User: The target is a bacterial dinitrogenase iron-molybdenum cofactor biosynthesis domain-containing protein.

Target sequence: MNNKTKSPKITSFSWGHLETSDGNSYKDAKLYPGGSEEWDWNETGTSHVPGIQPADVQALLDHDCEVIILSKGVNERLRTKEETRLLLEEKQLEYKILQTEKAISEYNDLAETKKVGALIHSTC

Starting minibinder sequence: MSPDERLLFGKRELRDFLRENRDQAYAGPEARRRFEEEAARLAERISRALAENGRALTEEQEAAIIRVFDLIDKGANPEELYAALEELLAQ

This is the structural model for those sequences.
Amino acid sequence: MNNKTKSPKITSFSWGHLETSDGNSYKDAKLYPGGSEEWDWNETGTSHVPGIQPADVQALLDHDCEVIILSKGVNERLRTKEETRLLLEEKQLEYKILQTEKAISEYNDLAETKKVGALIHSTC
Amino acid sequence: MSPDERLLFGKRELRDFLRENRDQAYAGPEARRRFEEEAARLAERISRALAENGRALTEEQEAAIIRVFDLIDKGANPEELYAALEELLAQ
Repeated sequence: MNNKTKSPKITSFSWGHLETSDGNSYKDAKLYPGGSEEWDWNETGTSHVPGIQPADVQALLDHDCEVIILSKGVNERLRTKEETRLLLEEKQLEYKILQTEKAISEYNDLAETKKVGALIHSTC
Repeated sequence: MSPDERLLFGKRELRDFLRENRDQAYAGPEARRRFEEEAARLAERISRALAENGRALTEEQEAAIIRVFDLIDKGANPEELYAALEELLAQ
């Protein structure tokens, strides 16, 4: 895997703040092979309940991920909608749903060897 | 400590936090983030204590908990967050 297709690492995390190896910072982030971008919940109408929607994972689907990490938030209040899980399963994508700090650790480990995508929520 | 005692402790801590720190939500972005982080932590402790009593949370209790977290993430006007925290304290 070369640098142009490698998923960027998350290099710093604190409440409400993420930094990535491609030189960006976010409150909430989408990360995938080749880049990262802001994850704006207002764009999709996402809230903690019912949670992550199919529209939220579209950028990950568009960037050739083989495994997807979905965060539950620091306080584990963010859900993932059933239809989002079914979409990923229909596409035969491996996914994990993890508390934010565990999601970051797992994402960074997988980024060394796999085309990993993630939605990281740095607060609740 | 019993679940009821944990709930009372959690509510006292949140009440004291609000009394001592509410102006921090207006004191710039870093102070606001710290305020929100601590408010979320205290709200989480109350939520856990309510569940530990062996009772299903009421619809009103669940709504009060979720509203606090949604308001934090939306960057709501601090007065809305204060009102949601007071409503949680009333649960």

Expert: All the structures and binding outcomes here come from computation, and none is a measurement.

User: What does D73→L, in the binder's third helix, do?

Expert: The mutant ranks far lower than the starting design, which remains the baseline. D73 forms a salt bridge with target K27 and hydrogen bonds with target H48, H121 and T123. Leucine is similar in size but can do neither with its side chain, which probably explains the loss. The mutant has no reliably predicted pose.

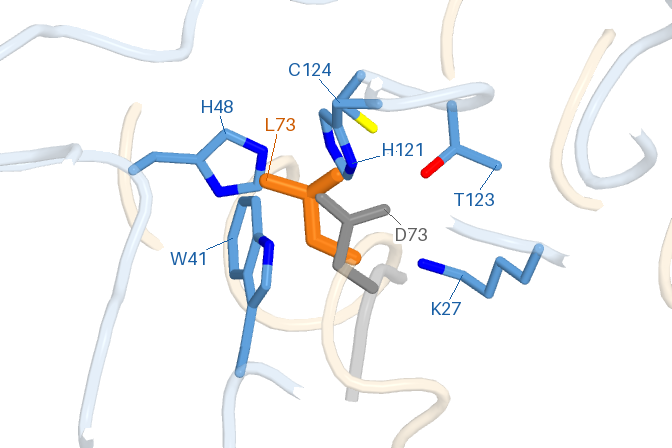
D73→L laid onto the baseline pose near target K27, H48, H121 and T123, with the old side chain gray, the new one orange and target residues blue. In every panel, a dashed line is a polar contact in that particular model; a bond that most other predictions lack is treated as absent in the text.

User: What about A56→E, in a binder loop?

Expert: It is predicted to be neutral and is not kept. Neither alanine nor glutamate makes lasting contact with the target, so the added charge appears to have no partner there.

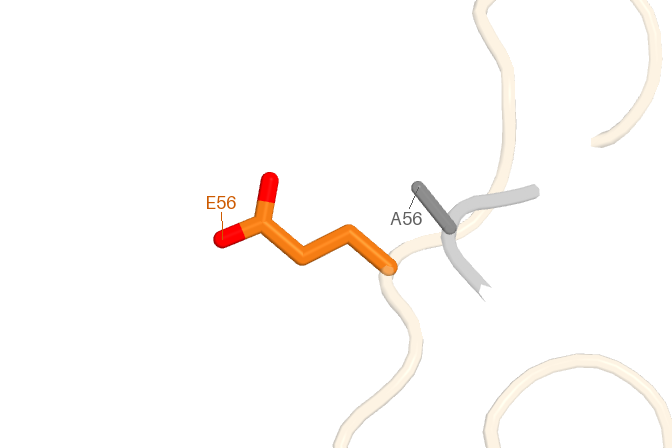
A56→E, with no target residue near enough to draw.

User: How does E37→D in helix 2 fare together with D73→N?

Expert: The pair ranks about level with the baseline, which stays. Binder E37 rests against target W15, a contact the shorter aspartate loses. N73 gives up the old polar network and makes a backbone hydrogen bond to target N42. The binder also shifts, moving its E44 from target R77 to W15 while its L57 and E62 meet R77. These new contacts may offset the lost ones.

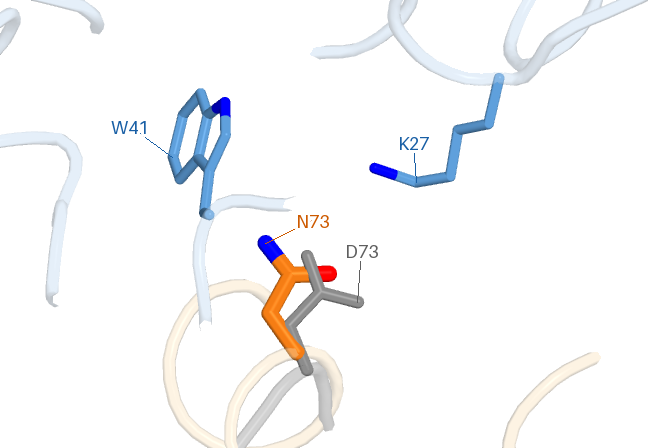
D73→N near target K27 and W41, with the old binder laid onto the new pose.

User: And I65→Y with F69→Y, both in helix 3?

Expert: Predicted affinity hardly moves, so neither is retained. Binder I65 only grazes target R77, whereas Y65 packs against it and hydrogen-bonds to it. Y69 keeps the phenylalanine's contacts with target R77 and C124 and adds H48. Preserving the aromatic ring may be why position 69 tolerates the swap, but the extra contacts bring no evident gain.

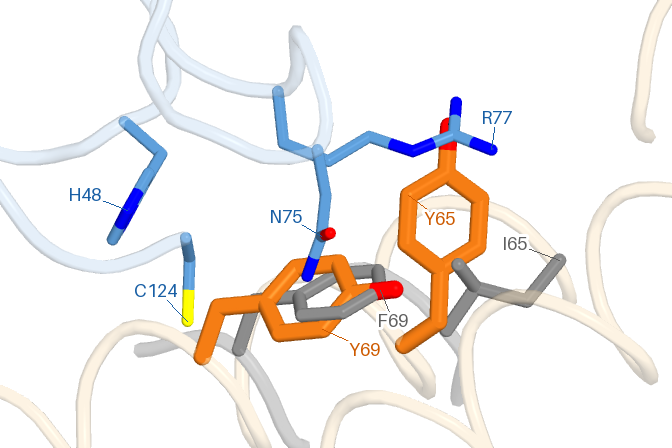
F69→Y and I65→Y with target H48, N75, R77 and C124.

User: What happens with E37→Q alone?

Expert: The mutant is expected to bind about as well, and the baseline is unchanged. Glutamine lies against target W15 just as glutamate does, suggesting that this contact does not need a negative charge.

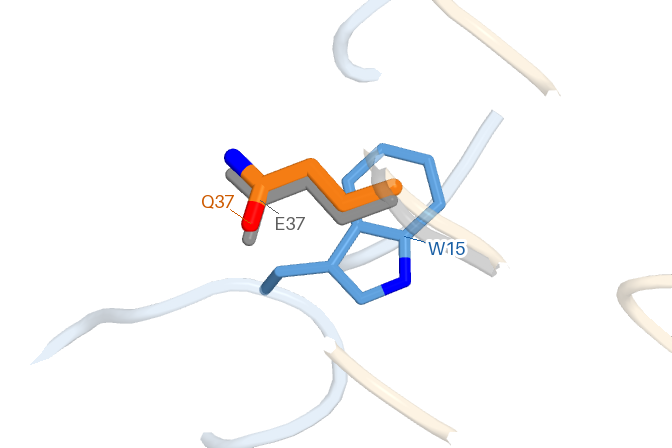
E37→Q beside target W15.

User: Suppose E44→L and S47→Y, in the binder's helix 2, come with I65→N.

Expert: Together they are predicted to be neutral, and none carries forward. Target R77 loses its salt bridge to binder E44 and its hydrogen bond to binder S47. In exchange, L44 and Y47 pack against it, and L44 also meets target N75. Binder N65 makes no stable contact. Arginine offers a flat head and a hydrocarbon stem as well as charge, so packing may be substituting for the polar bonds.

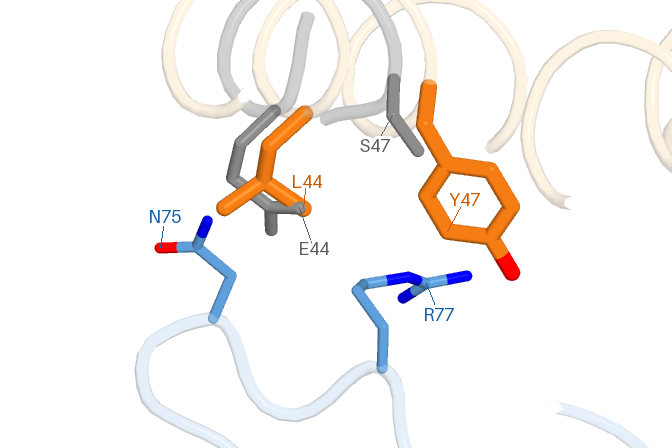
E44→L and S47→Y with target N75 and R77.

User: What comes of I65→W plus D73→M?

Expert: Predicted affinity falls steeply, and the pair is dropped. No dependable pose emerges to show new contacts. Methionine, like leucine, cannot reproduce the aspartate's bonds to target K27, H48, H121 and T123. That is a plausible cause, though the bulky tryptophan may contribute too.

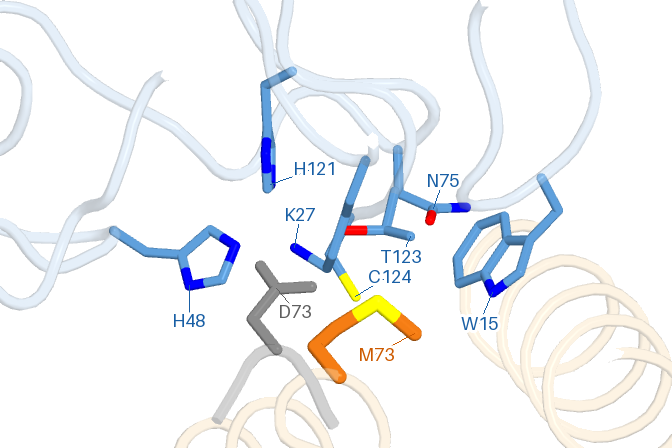
D73→M laid onto the baseline pose near target K27, H48, H121 and T123.

User: How does D70→T, in helix 3, compare?

Expert: This mutant is predicted to bind more tightly and becomes the baseline. D70 hydrogen-bonds to the backbone and side chain of target H48, which threonine only brushes. Elsewhere, binder E44 trades its salt bridge with target R77 for a hydrogen bond to target N75. Binder D73 gains a bond to the backbone of target C124 but loses its K27 salt bridge, and binder I66 stops packing against target V49. With so much lost, the contacts do not clearly explain the gain.

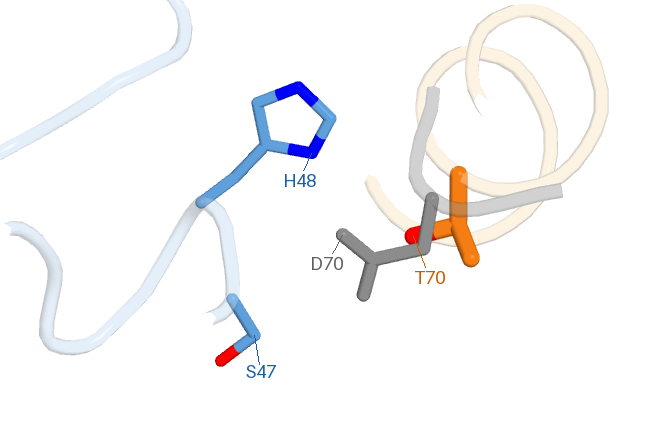
D70→T beside target S47 and H48.

User: On that baseline, what do F69→R and D73→Y do?

Expert: They are predicted to be strongly deleterious and are discarded. In the baseline, F69 sits against target N75, R77 and C124, while D73 bonds to target H48, H121, T123 and C124. The mutant cannot be placed with confidence. Arginine may be repelled by R77, and tyrosine may crowd the aspartate's polar site, but the two effects cannot be separated.

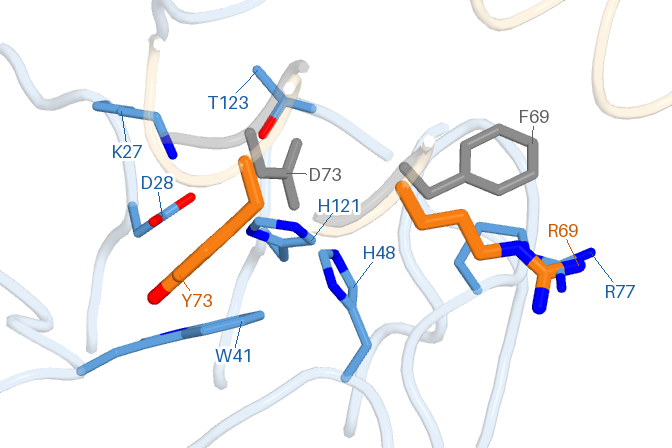
D73→Y and F69→R laid onto the baseline pose near target K27, H48, R77, H121 and T123.

User: What about A40→S, in helix 2?

Expert: The mutant is expected to be a much weaker binder, so the baseline keeps alanine. That residue's methyl group touches target W15, and with serine no convincing pose is found. One possibility is that, in this arrangement, the added hydroxyl would be shielded from water without gaining a good partner.

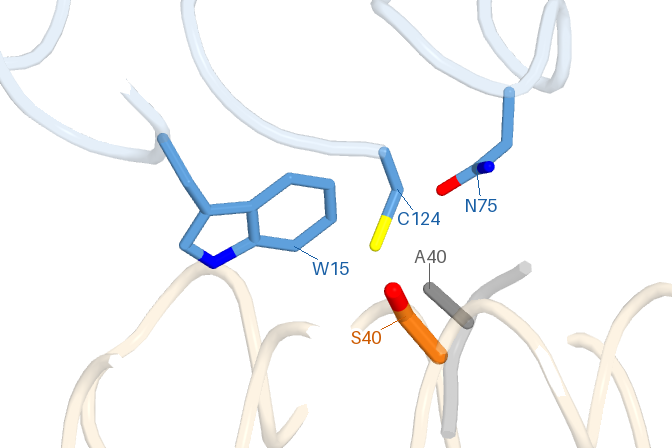
A40→S with target W15, N75 and C124.

User: And I65→W by itself?

Expert: It ranks lower and is not kept. Isoleucine's glancing contact with target R77 disappears, and tryptophan finds no steady replacement. Binder E44 also switches from target N75 back to R77. The large ring may disturb its surroundings, but the contacts leave the cause uncertain.

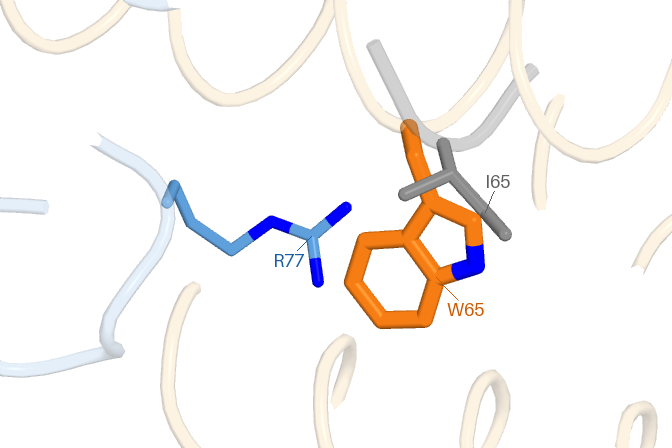
I65→W near target R77.

User: What does reversing a charge with E37→R do?

Expert: Predicted affinity stays about the same, as does the baseline. Arginine leans on target W15 much as glutamate and glutamine do, another sign that charge matters little at this binder position.

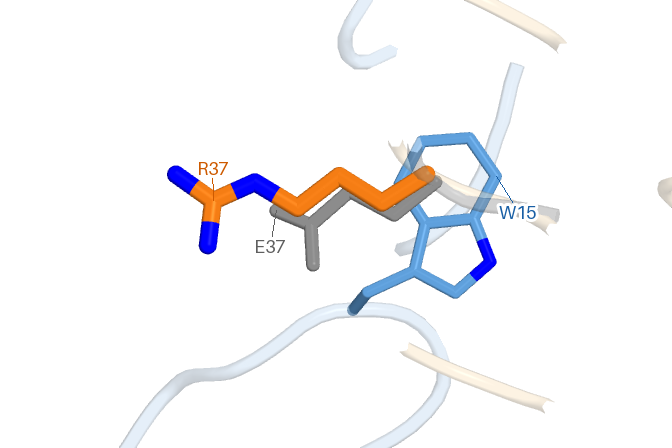
E37→R beside target W15.

User: How about E37→Q combined with E44→N?

Expert: Predicted affinity rises, and both mutations enter the baseline. Q37 maintains the contact with target W15. E44 hydrogen-bonds to target N75 but lies near the like-charged target E76, whereas N44 bonds to the backbone of N75 and to target R77. A neutral amide plausibly removes repulsion while still making polar bonds. E37→Q alone is neutral in the starting design, which points toward position 44, although neither mutation is isolated on this baseline.

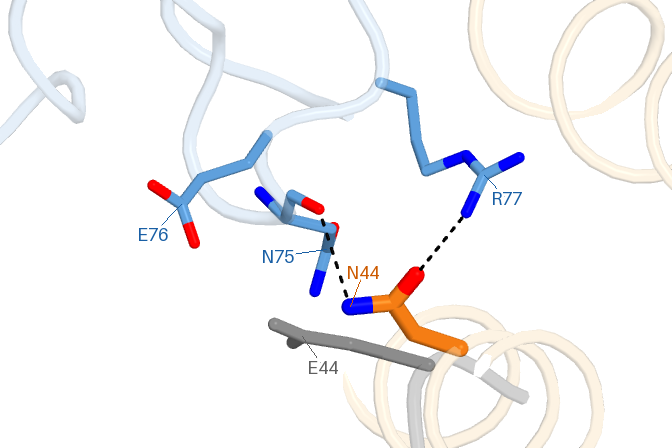
E44→N with target N75, E76 and R77.

User: What if A40→S and T70→D come with G75→K, in a binder loop?

Expert: The mutant ranks higher, and all three carry forward. Binder G75 has no stable contact, but K75 forms salt bridges with target E38 and D40. The restored D70 again bonds to target H48 and also touches target S47. The pose shifts: target W15 leaves binder R33, E36 and Q37, rests against binder N44 and hydrogen-bonds with the new S40. Binder E62 gains a salt bridge with target R77.

Serine's hydroxyl now has a partner, which may be why a mutation predicted to be so harmful alone is accommodated here. Position 70 may likewise depend on context, and no single mutation can take the credit.

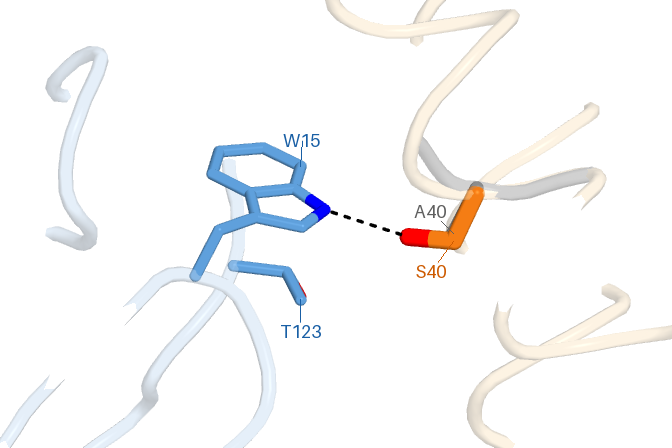
A40→S near target W15 and T123, with the old binder laid onto the new pose.

User: From there, what is the effect of F69→R with I72→L in helix 3?

Expert: The mutant is predicted to bind far more weakly, so the baseline stands. In it, F69 packs against target W15 and C124, while I72 only skims target K27. The mutant has no trustworthy pose. Both mutants containing F69→R fare badly, which suggests that an aromatic ring suits this spot better than a charge, although each carries a second mutation.

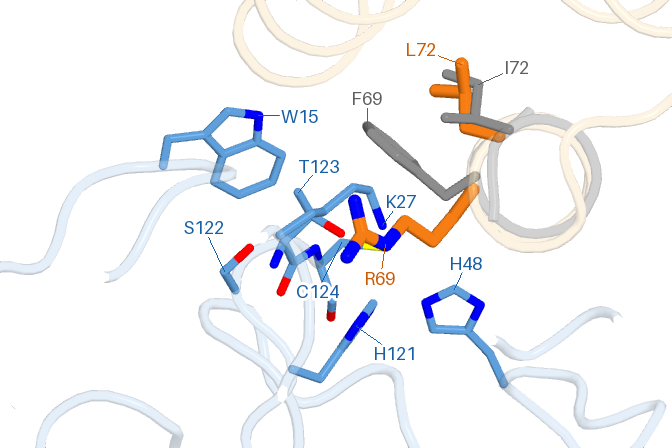
F69→R and I72→L laid onto the baseline pose near target W15, K27, H48 and C124.

User: What about N44→Q and R48→H in the binder's helix 2, with K74→H in helix 3?

Expert: This combination ranks far lower and is set aside. Q44 bonds to target R77 and the N75 backbone but lacks the asparagine's packing against target W15. Binder position 48 loses its faint contact with target V74 and N75. Binder K74 hydrogen-bonds to target S47, whereas H74 meets target W41, N42 and T46. The binder shifts, losing the S40 hydrogen bond and F69 packing at W15, along with the salt bridge from its E62. Those losses may outweigh the new bonds, but no one mutation can be blamed.

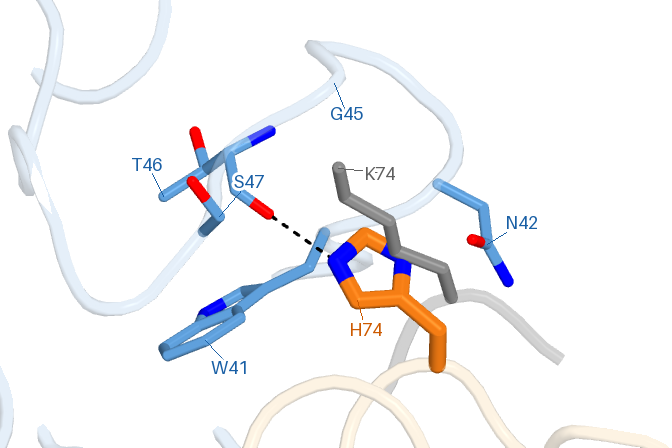
K74→H with target W41, N42, G45, T46 and S47.

User: How does L8→R, in helix 1, fare?

Expert: It is predicted to be neutral and is not adopted. Neither side chain engages the target consistently, as expected for a position outside the interface.

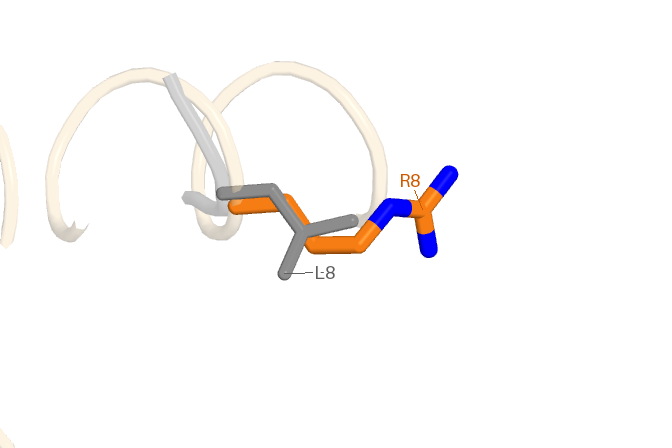
L8→R, with no target residue close enough to show.

User: And I66→H, in helix 3?

Expert: Predicted affinity falls sharply, so isoleucine stays. I66 lightly touches target H48 and V49. Histidine packs against V49, but the pose shifts: target W15 returns to binder R33, E36 and Q37, binder S40 loses its hydrogen bond, and binder N44 loses its packing against W15 and its bond to target N75. The closer local contact seems to come at the expense of the arrangement along helix 2.

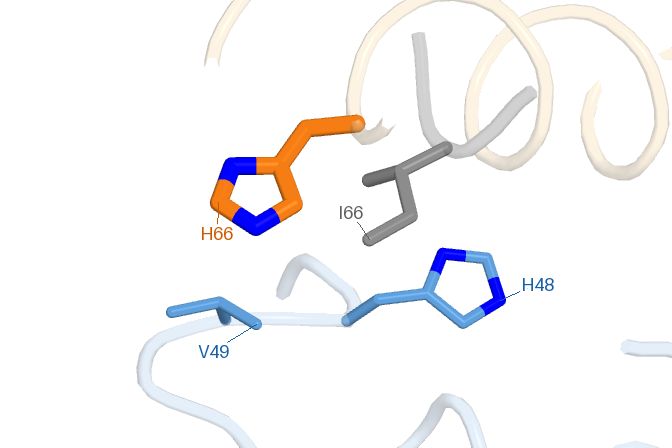
I66→H beside target H48 and V49.

User: Which design is best overall?

Expert: The current baseline, which is predicted to bind far more tightly than the start and has a confidently modelled interface. It carries E37→Q, A40→S, E44→N and G75→K, with position 70 back at its original aspartate.

Final sequence: MSPDERLLFGKRELRDFLRENRDQAYAGPEARRRFEQEASRLANRISRALAENGRALTEEQEAAIIRVFDLIDKKANPEELYAALEELLAQ

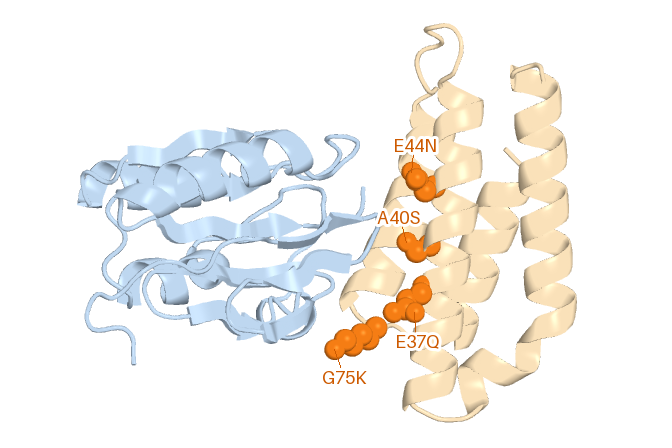
The whole final complex, with the target pale blue, the binder pale orange and side chains that differ from the start as orange spheres.

User: What does this target want from a binder?

Expert: The predictions favor an interface carried by helices 2 and 3 and the following loop. On helix 2, compact neutral polar residues suit the final pose: S40 bonds to target W15, while N44 packs against that ring and bonds to target N75. The serine is favored only in the company of binder D70 and K75.

On helix 3, they favor aromatic F69 against target W15 and C124, D70 bonding to target H48, and a small polar residue at 73, where aspartate pairs with target K27. Long charged side chains complete the interface, with binder E62 meeting target R77, binder K74 meeting target S47, and the loop's K75 reaching target E38 and D40.

They disfavor tryptophan at binder position 65, histidine at 66 and hydrophobic or bulky residues at 73, and probably arginine at 69 and a negative charge beside target E76. Binder positions 8, 37 and 56 appear tolerant. An added contact is best judged by what happens to the whole pose, since a gain in one place can cost contacts elsewhere.